Mutating a nanobody against a plasmid stabilization protein

The target is a plasmid stabilization protein from Alicyclobacillaceae, possibly a single domain of it: MIEQVLWSLESLRFLQSITSSHFTPDETSIYRRNLMNEIEQKIIVLGTSMPSKEEQYLGTYRVVVDRHKVYYSLDPLGTVAYIESIKHMRMQ

The starting nanobody, numbered sequentially along its chain: EVQLVESGGGQVETGGSLRLSCQASGSTFEDFYVAWFRQRPGKEREFVATISVIFGEATYGSSVKGRFTISRDNAKSTVYLQMNSLKPEDTAVYYCYAHRFGIDSWGQGTQVTVSS

Modelled complex:
């Protein structure tokens, strides 16, 4: 059972790049925190149920949260999830 | 491949402090997630602490939060675990772990014993 979710620098930089001309810095910060929480909860719930199908991400798992694709791996004990990549869905 | 060697384990009294080190060799260390796990007597191996790949943001298991501090020195390819306010329940073999997509490595473990 996944107990912890870890963020790479690249995934954190992605979150910090989220901005909007319509939101204050405080509102943007709340959105980022909520997005992180939703990603972590979905990873914990889904675990290994959604293996990635893209060739460059074979061996990882994928969840989609609020138009973001999140790829992650598990440690050998299956208790820690490592976020390997996060991308915003552009089209479709 | 990365090879990991822990050191700094030993015996200490309740309330004491100990600093564990994990020296990495092989691949570029700064590209790895690094973590400490432990196995207490009669228990399954459990998560202790991890630190992000680059900026040093850390996450801790609930039982050690506020008492343990993980850090890394990429120039020395070393990760540290500063353990303060130690309790008998912290007695365990502590393992260093390094992860990058496609690569997982464990150290041999170092014993920490906290006496009453």

Every structure and binding outcome here comes from computation, and none has been measured.

The first mutant combines Y33D in CDR1 with T50L in CDR2, and the modelled interaction gets weaker. In the starting design, binder Y33 lies against target L6, W7, S8 and Y82 and hydrogen-bonds to the backbone of S8 and I83, while binder T50 touches L6. The mutant cannot be placed reliably. A short, charged aspartate is probably a poor substitute for a ring on this largely nonpolar patch.

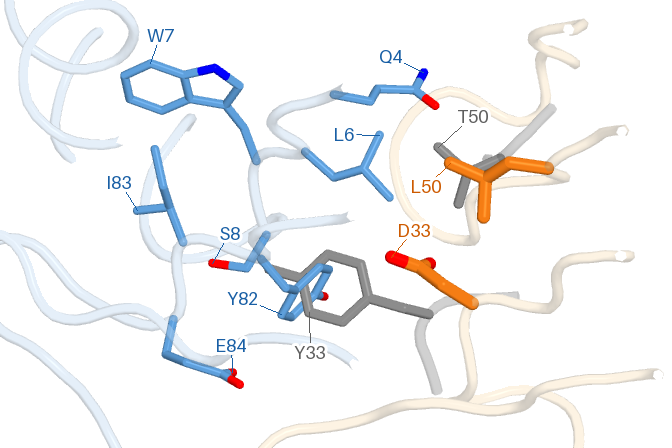
Y33D and T50L near target L6, W7, S8 and Y82, with old side chains gray, new ones orange and target residues blue. Only one of the repeated predictions is pictured each time, with dashes for its possible hydrogen bonds; a bond that most other predictions lack is treated as absent in the text.

A35I in CDR1 with I54M in CDR2 is expected to hurt. Binder A35 only grazes target Y82, and I54 rests on the helical target residue L9. Both replacements stay hydrophobic but change size or shape, and without a dependable pose the contacts do not explain the loss.

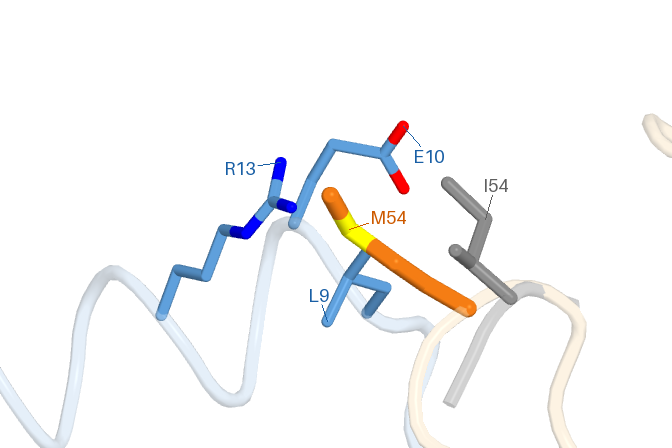
I54M, overlaid on the earlier pose, near target L9, E10 and R13.

The CDR2 pair T50P and S52Q scores about level with the starting design, which remains the incumbent. Binder T50 contacts target L6, and S52 just reaches W7. The mutant's placement is uncertain, so the tie says little about how proline or glutamine fits here.

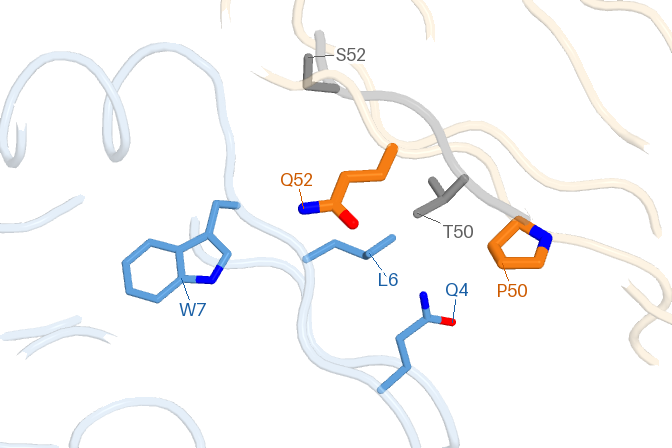
S52Q and T50P near target Q4, L6 and W7.

F32L in CDR1 with F101W in CDR3 is predicted to strengthen binding. Binder position 32 makes no consistent contact with either side chain. F101 sits on the target loop residues Y57 and T60; tryptophan keeps these, extends to Y71, E84 and S85, and hydrogen-bonds to E84 through its own backbone.

Nearby, binder R100 gains a salt bridge to target E10 and a hydrogen bond to the E84 backbone. Binder T59 gains a hydrogen bond to target Q4, while binder F47 and V53 leave target V80 and S8, respectively. Closer CDR3 engagement may explain the gain, though neither mutation is tested alone. This mutant becomes the incumbent.

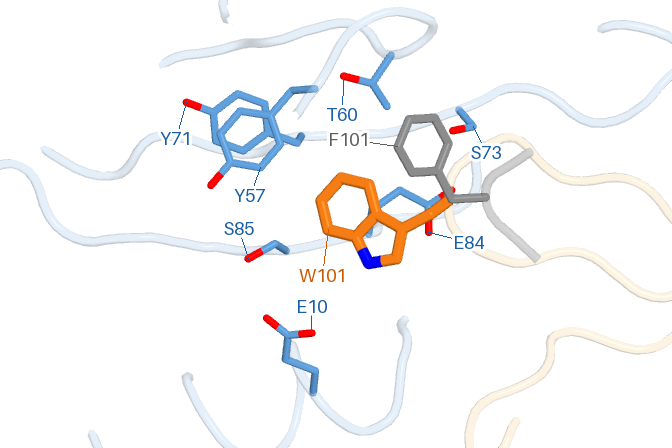
F101W near target Y57, T60, Y71, E84 and S85.

With Y33N and W101A, the modelled interaction gets much weaker. Binder Y33 now hydrogen-bonds to the target backbone at L6 as well as S8 and I83, and W101 covers the patch around Y57. Asparagine and alanine remove a large ring from each site, plausibly why no clear binding mode emerges.

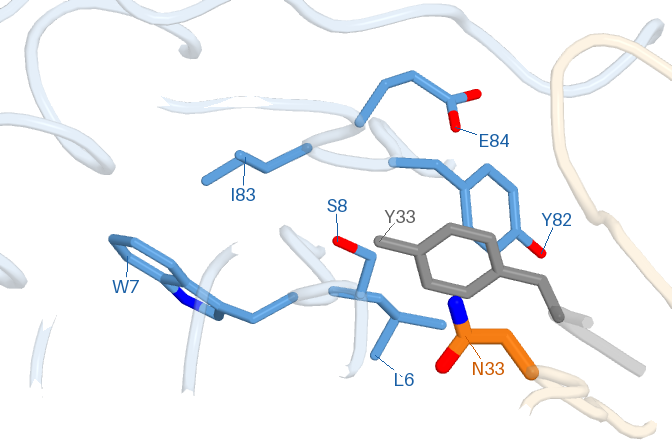
Y33N near target L6, W7, S8 and Y82.

Y33G with G102N in CDR3 is far inferior by the score. Glycine leaves no side chain to cover target L6 and Y82. Binder G102 only brushes target S73 and E84, and asparagine could crowd that spot or restrict the loop. The model finds no convincing placement to check either idea.

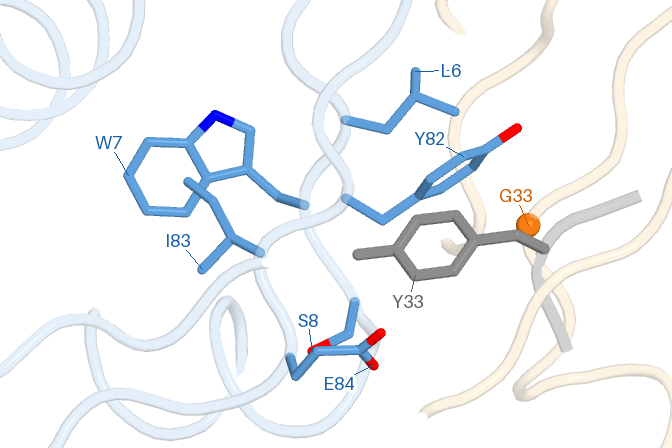
Y33G near target L6, S8, Y82 and I83.

Pairing Y33M with H99W in CDR3 is predicted to weaken binding greatly. Binder H99 lies on target Y82 and hydrogen-bonds to E84, a space that may not admit tryptophan. Methionine keeps position 33 hydrophobic but lacks the ring and hydroxyl. How this mutant sits is unresolved.

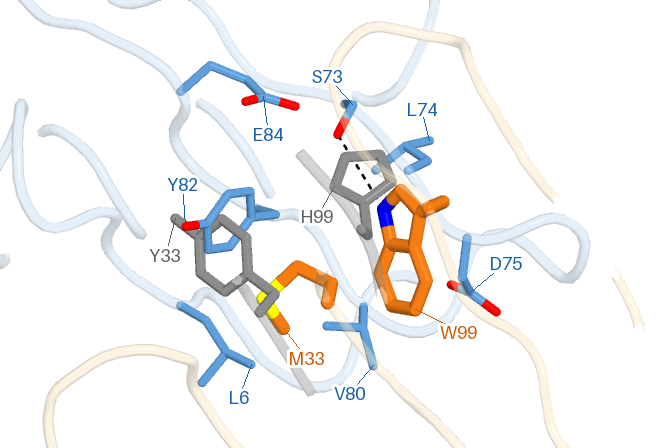
Y33M and H99W near target L6, S73, Y82 and E84.

Next come R100H and W101V, both in CDR3, and they are expected to hurt. Binder R100 forms salt bridges with target E10 and E84, which the shorter, mostly neutral histidine is unlikely to preserve. Valine offers much less surface to target Y57 and T60 than tryptophan. Both explanations are inferences, as the pose is unreliable.

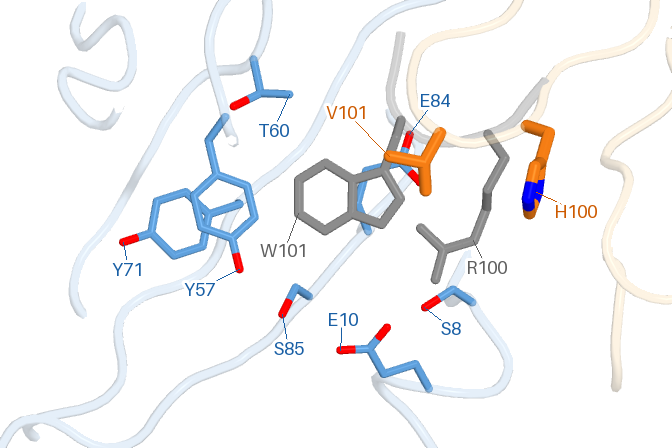
W101V and R100H near target E10, Y57, T60 and E84.

The mutant carrying Y33R and the CDR2 mutation V53I is far inferior by the score. Arginine brings a flexible, charged chain to the tyrosine's seat on target L6 and Y82, while isoleucine enlarges a side chain already against target L9. The first looks more disruptive chemically, but no trustworthy complex separates them.

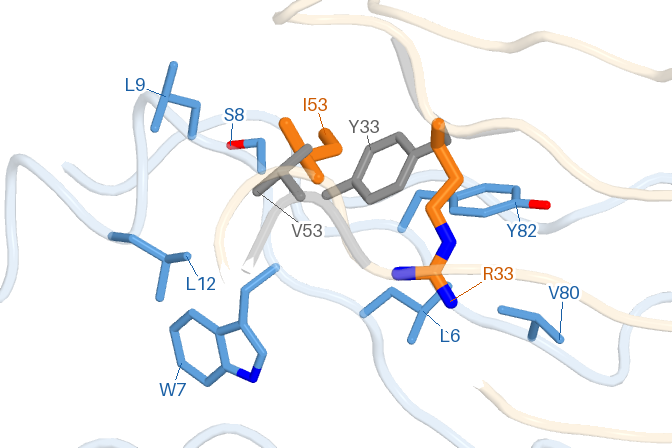
Y33R and V53I, overlaid on the earlier pose, near target L6, L9 and Y82.

E30K in CDR1 with Y97R in CDR3 makes the modelled interaction much weaker. Binder E30 has only a glancing contact with target L9, whereas Y97 lies against P76 and Y82. Aromatic rings pair well with proline, so arginine may forfeit useful packing. The mutant, which also gains positive charge, has no settled position on the target.

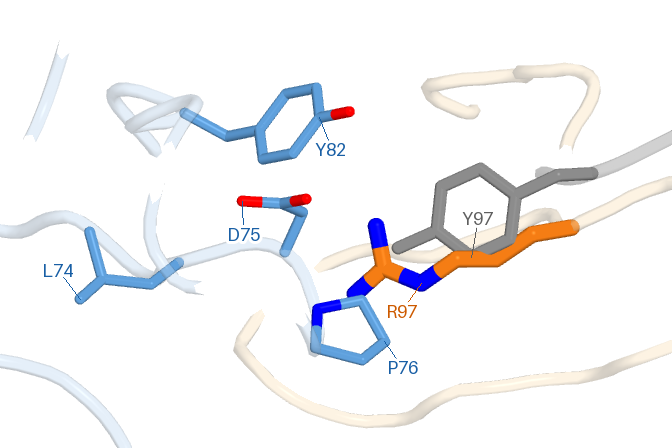
Y97R near target D75, P76 and Y82.

E30W with H99D is expected to hurt badly. Tryptophan adds bulk where the binder hardly meets target L9. Aspartate replaces the histidine that hydrogen-bonds to target E84, and the like charges could repel, although the docking is too uncertain to show it.

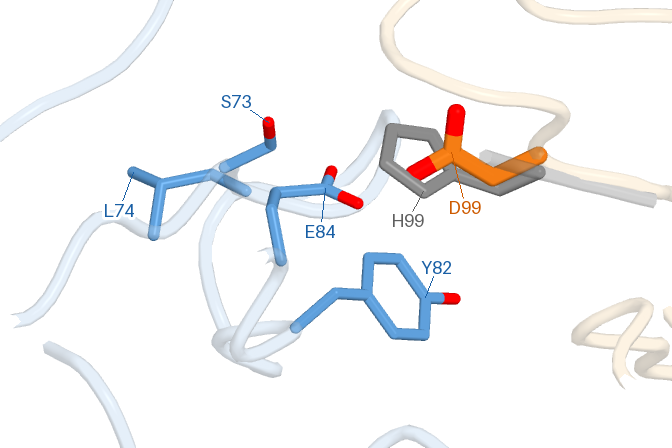
H99D, overlaid on the earlier pose, near target S73, Y82 and E84.

For Y33S with W101K, the prediction is much weaker binding, with no credible pose. Serine keeps a hydroxyl but probably cannot reach the target backbone groups that tyrosine does. Lysine might complement target E84, yet it lacks a flat face for Y57 and T60.

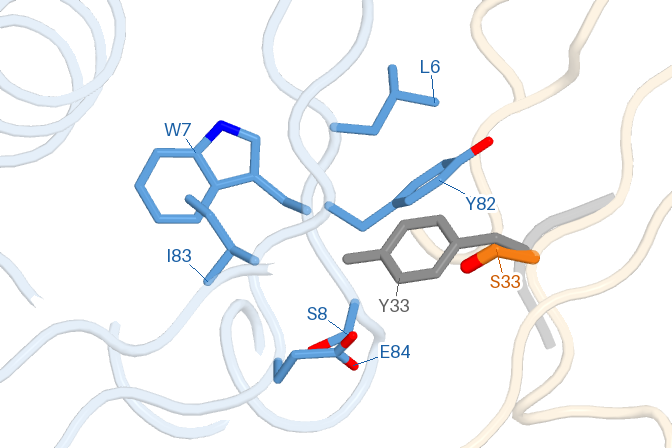
Y33S, overlaid on the earlier pose, near target L6, S8 and Y82.

The CDR1 mutations D31Q and Y33L are together inferior by the score. Binder D31 sits at the fringe of target L9, and glutamine lengthens it and removes its charge. Leucine could suit target L6 but cannot make tyrosine's side-chain hydrogen bonds. The new contacts cannot be read with confidence.

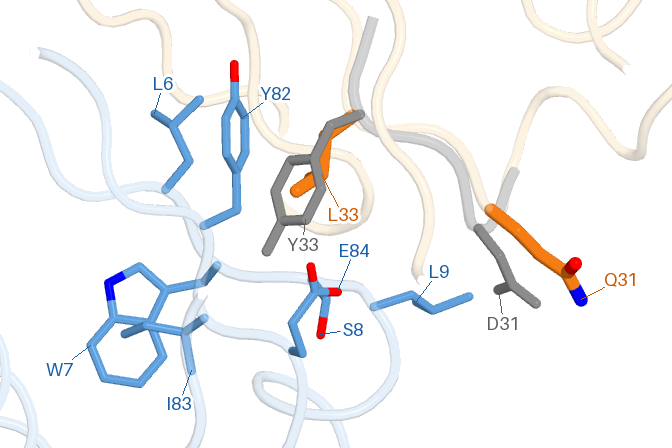
Y33L and D31Q near target L6, S8, L9 and Y82.

Y33W with W101Y is predicted to weaken binding sharply, and the mutant's orientation is left in doubt. Both binder positions stay aromatic, so rings alone are not enough. Tryptophan may fit poorly between target L6 and Y82, or tyrosine's hydroxyl may be unwelcome near Y57 and T60.

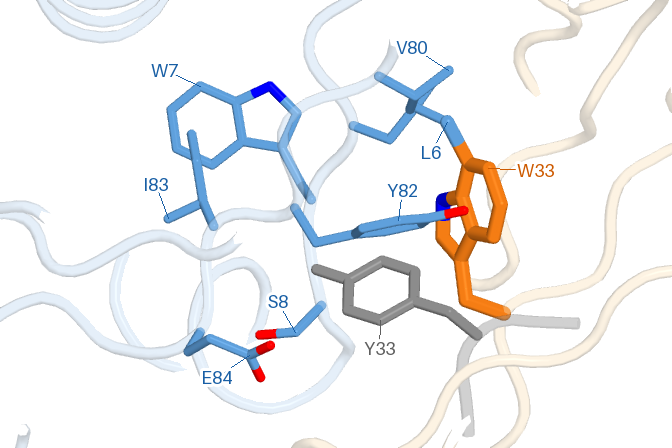
Y33W near target L6, W7, V80 and Y82.

When D31K joins V53I, the modelled interaction gets weaker. Both binder positions border target L9, where lysine reverses a charge and isoleucine adds bulk. V53I has now appeared in two unfavorable pairs, which hints at limited room, but neither pair isolates it or gives a reliable structure.

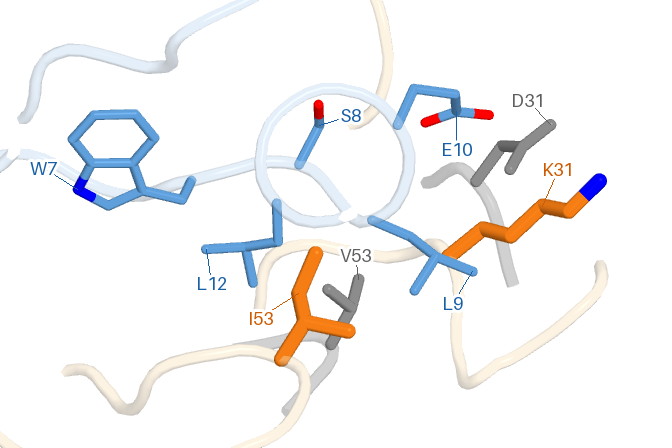
V53I and D31K near target S8, L9, E10 and L12.

D31N with W101F is predicted to strengthen binding greatly. Where aspartate only skimmed target L9, binder N31 hydrogen-bonds to the backbone of L9 and E10. Unlike a carboxylate, its amide can donate hydrogen bonds, and it carries no charge to oppose E10. The backbones of binder N31 and L32 also bond to target Y82. Binder Y33 shifts, gaining target D75 and V80 while losing its W7 contact and its hydrogen bonds to the target backbone.

Position 101 returns to its original phenylalanine, giving up target Y71 but keeping Y57, T60, S85 and the backbone bond to E84. The larger ring therefore seems dispensable. The new contacts point toward N31, although the mutations are not separated. Both enter the incumbent.

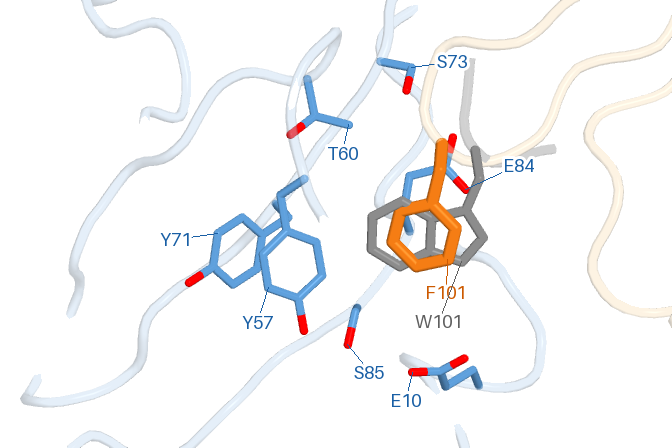
W101F near target Y57, T60, Y71, E84 and S85.

Against this incumbent, Y33F with R100Y is far inferior by the score. Binder Y33 now packs against target L6, D75, V80 and Y82, which phenylalanine could plausibly do too. Tyrosine at 100 cannot form arginine's salt bridges to target E10 and E84, making it the likelier cause, though no firm pose confirms this.

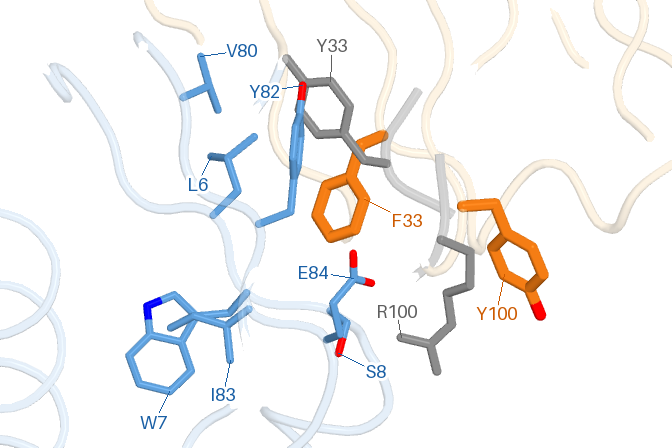
Y33F and R100Y near target L6, V80, Y82 and E84.

S52D with H99G is expected to hurt severely. Binder S52 has no lasting target contact, so aspartate adds a charge without an evident partner. Glycine removes the histidine ring from target S73 and Y82 and may loosen CDR3. The resulting complex is poorly defined.

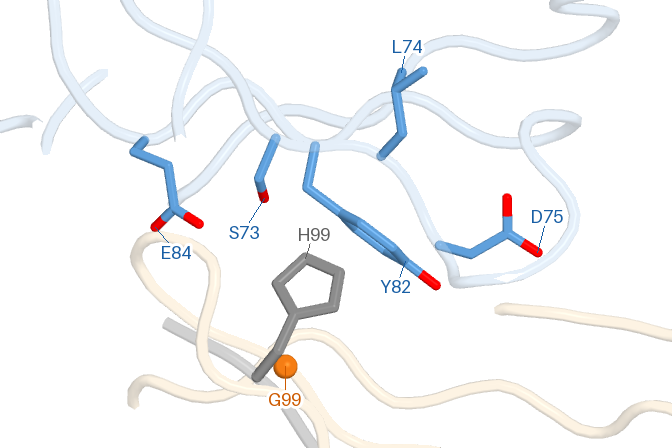
H99G near target S73, Y82 and E84.

With S52T and V53S in CDR2, the modelled interaction gets stronger. Binder T52 packs against target L6, which serine did not, presumably using its added methyl group. S53 gives up valine's contact with target L9. Either the new packing outweighs that loss or the smaller side chain helps the loop settle. Both mutations are kept.

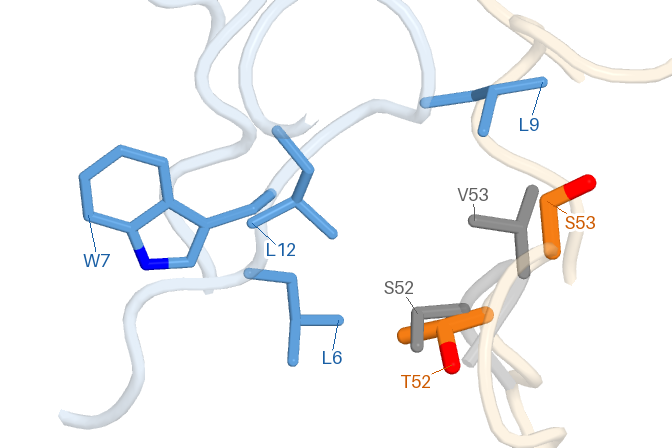
V53S and S52T near target L6, W7, L9 and L12.

This mutant is the best design overall, far superior to the start by the score and with a confidently predicted interface. It differs from the start by D31N, F32L, S52T and V53S: EVQLVESGGGQVETGGSLRLSCQASGSTFENLYVAWFRQRPGKEREFVATITSIFGEATYGSSVKGRFTISRDNAKSTVYLQMNSLKPEDTAVYYCYAHRFGIDSWGQGTQVTVSS

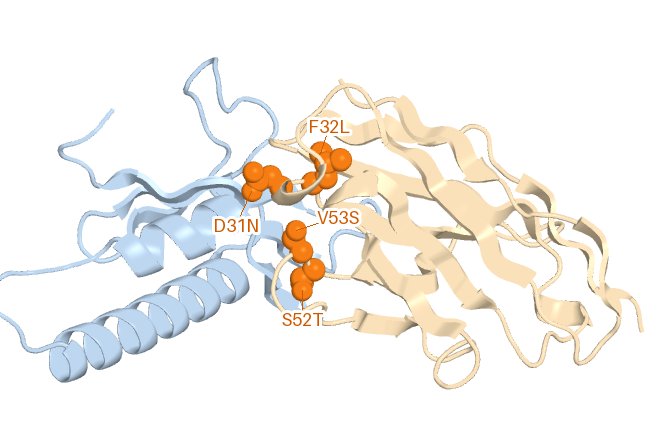
The final complex, with the target pale blue, the binder pale orange and the changed side chains as orange spheres.

The predictions favor a binder that covers the target's strands around Y82 with rings and meets its glutamates with positive charge. Tyrosine at binder 33 lies on target D75, V80 and Y82, histidine at 99 on S73 and Y82, and phenylalanine at 101 on Y57 and T60, where tryptophan is also accommodated. Arginine at 100 bridges target E10 and E84. Binder F37, Y97 and W106 supply aromatic packing around target P76.

Around these anchors, the models favor a small neutral amide at binder 31 for the backbone at target E10, threonine at 52 against L6, and isoleucine at 54 against L9 and L12. Binder T59 hydrogen-bonds to target Q4, and the backbone at binder 31, 32, 101 and 102 adds bonds to target Y82, E84 and S73.

The predictions argue against replacing Y33, Y97, H99 or R100, putting a small or charged residue at 101, placing an acid beside target E84, or enlarging position 53. Because every mutation comes with a partner, these preferences are inferred from pairs and are not established for any single position.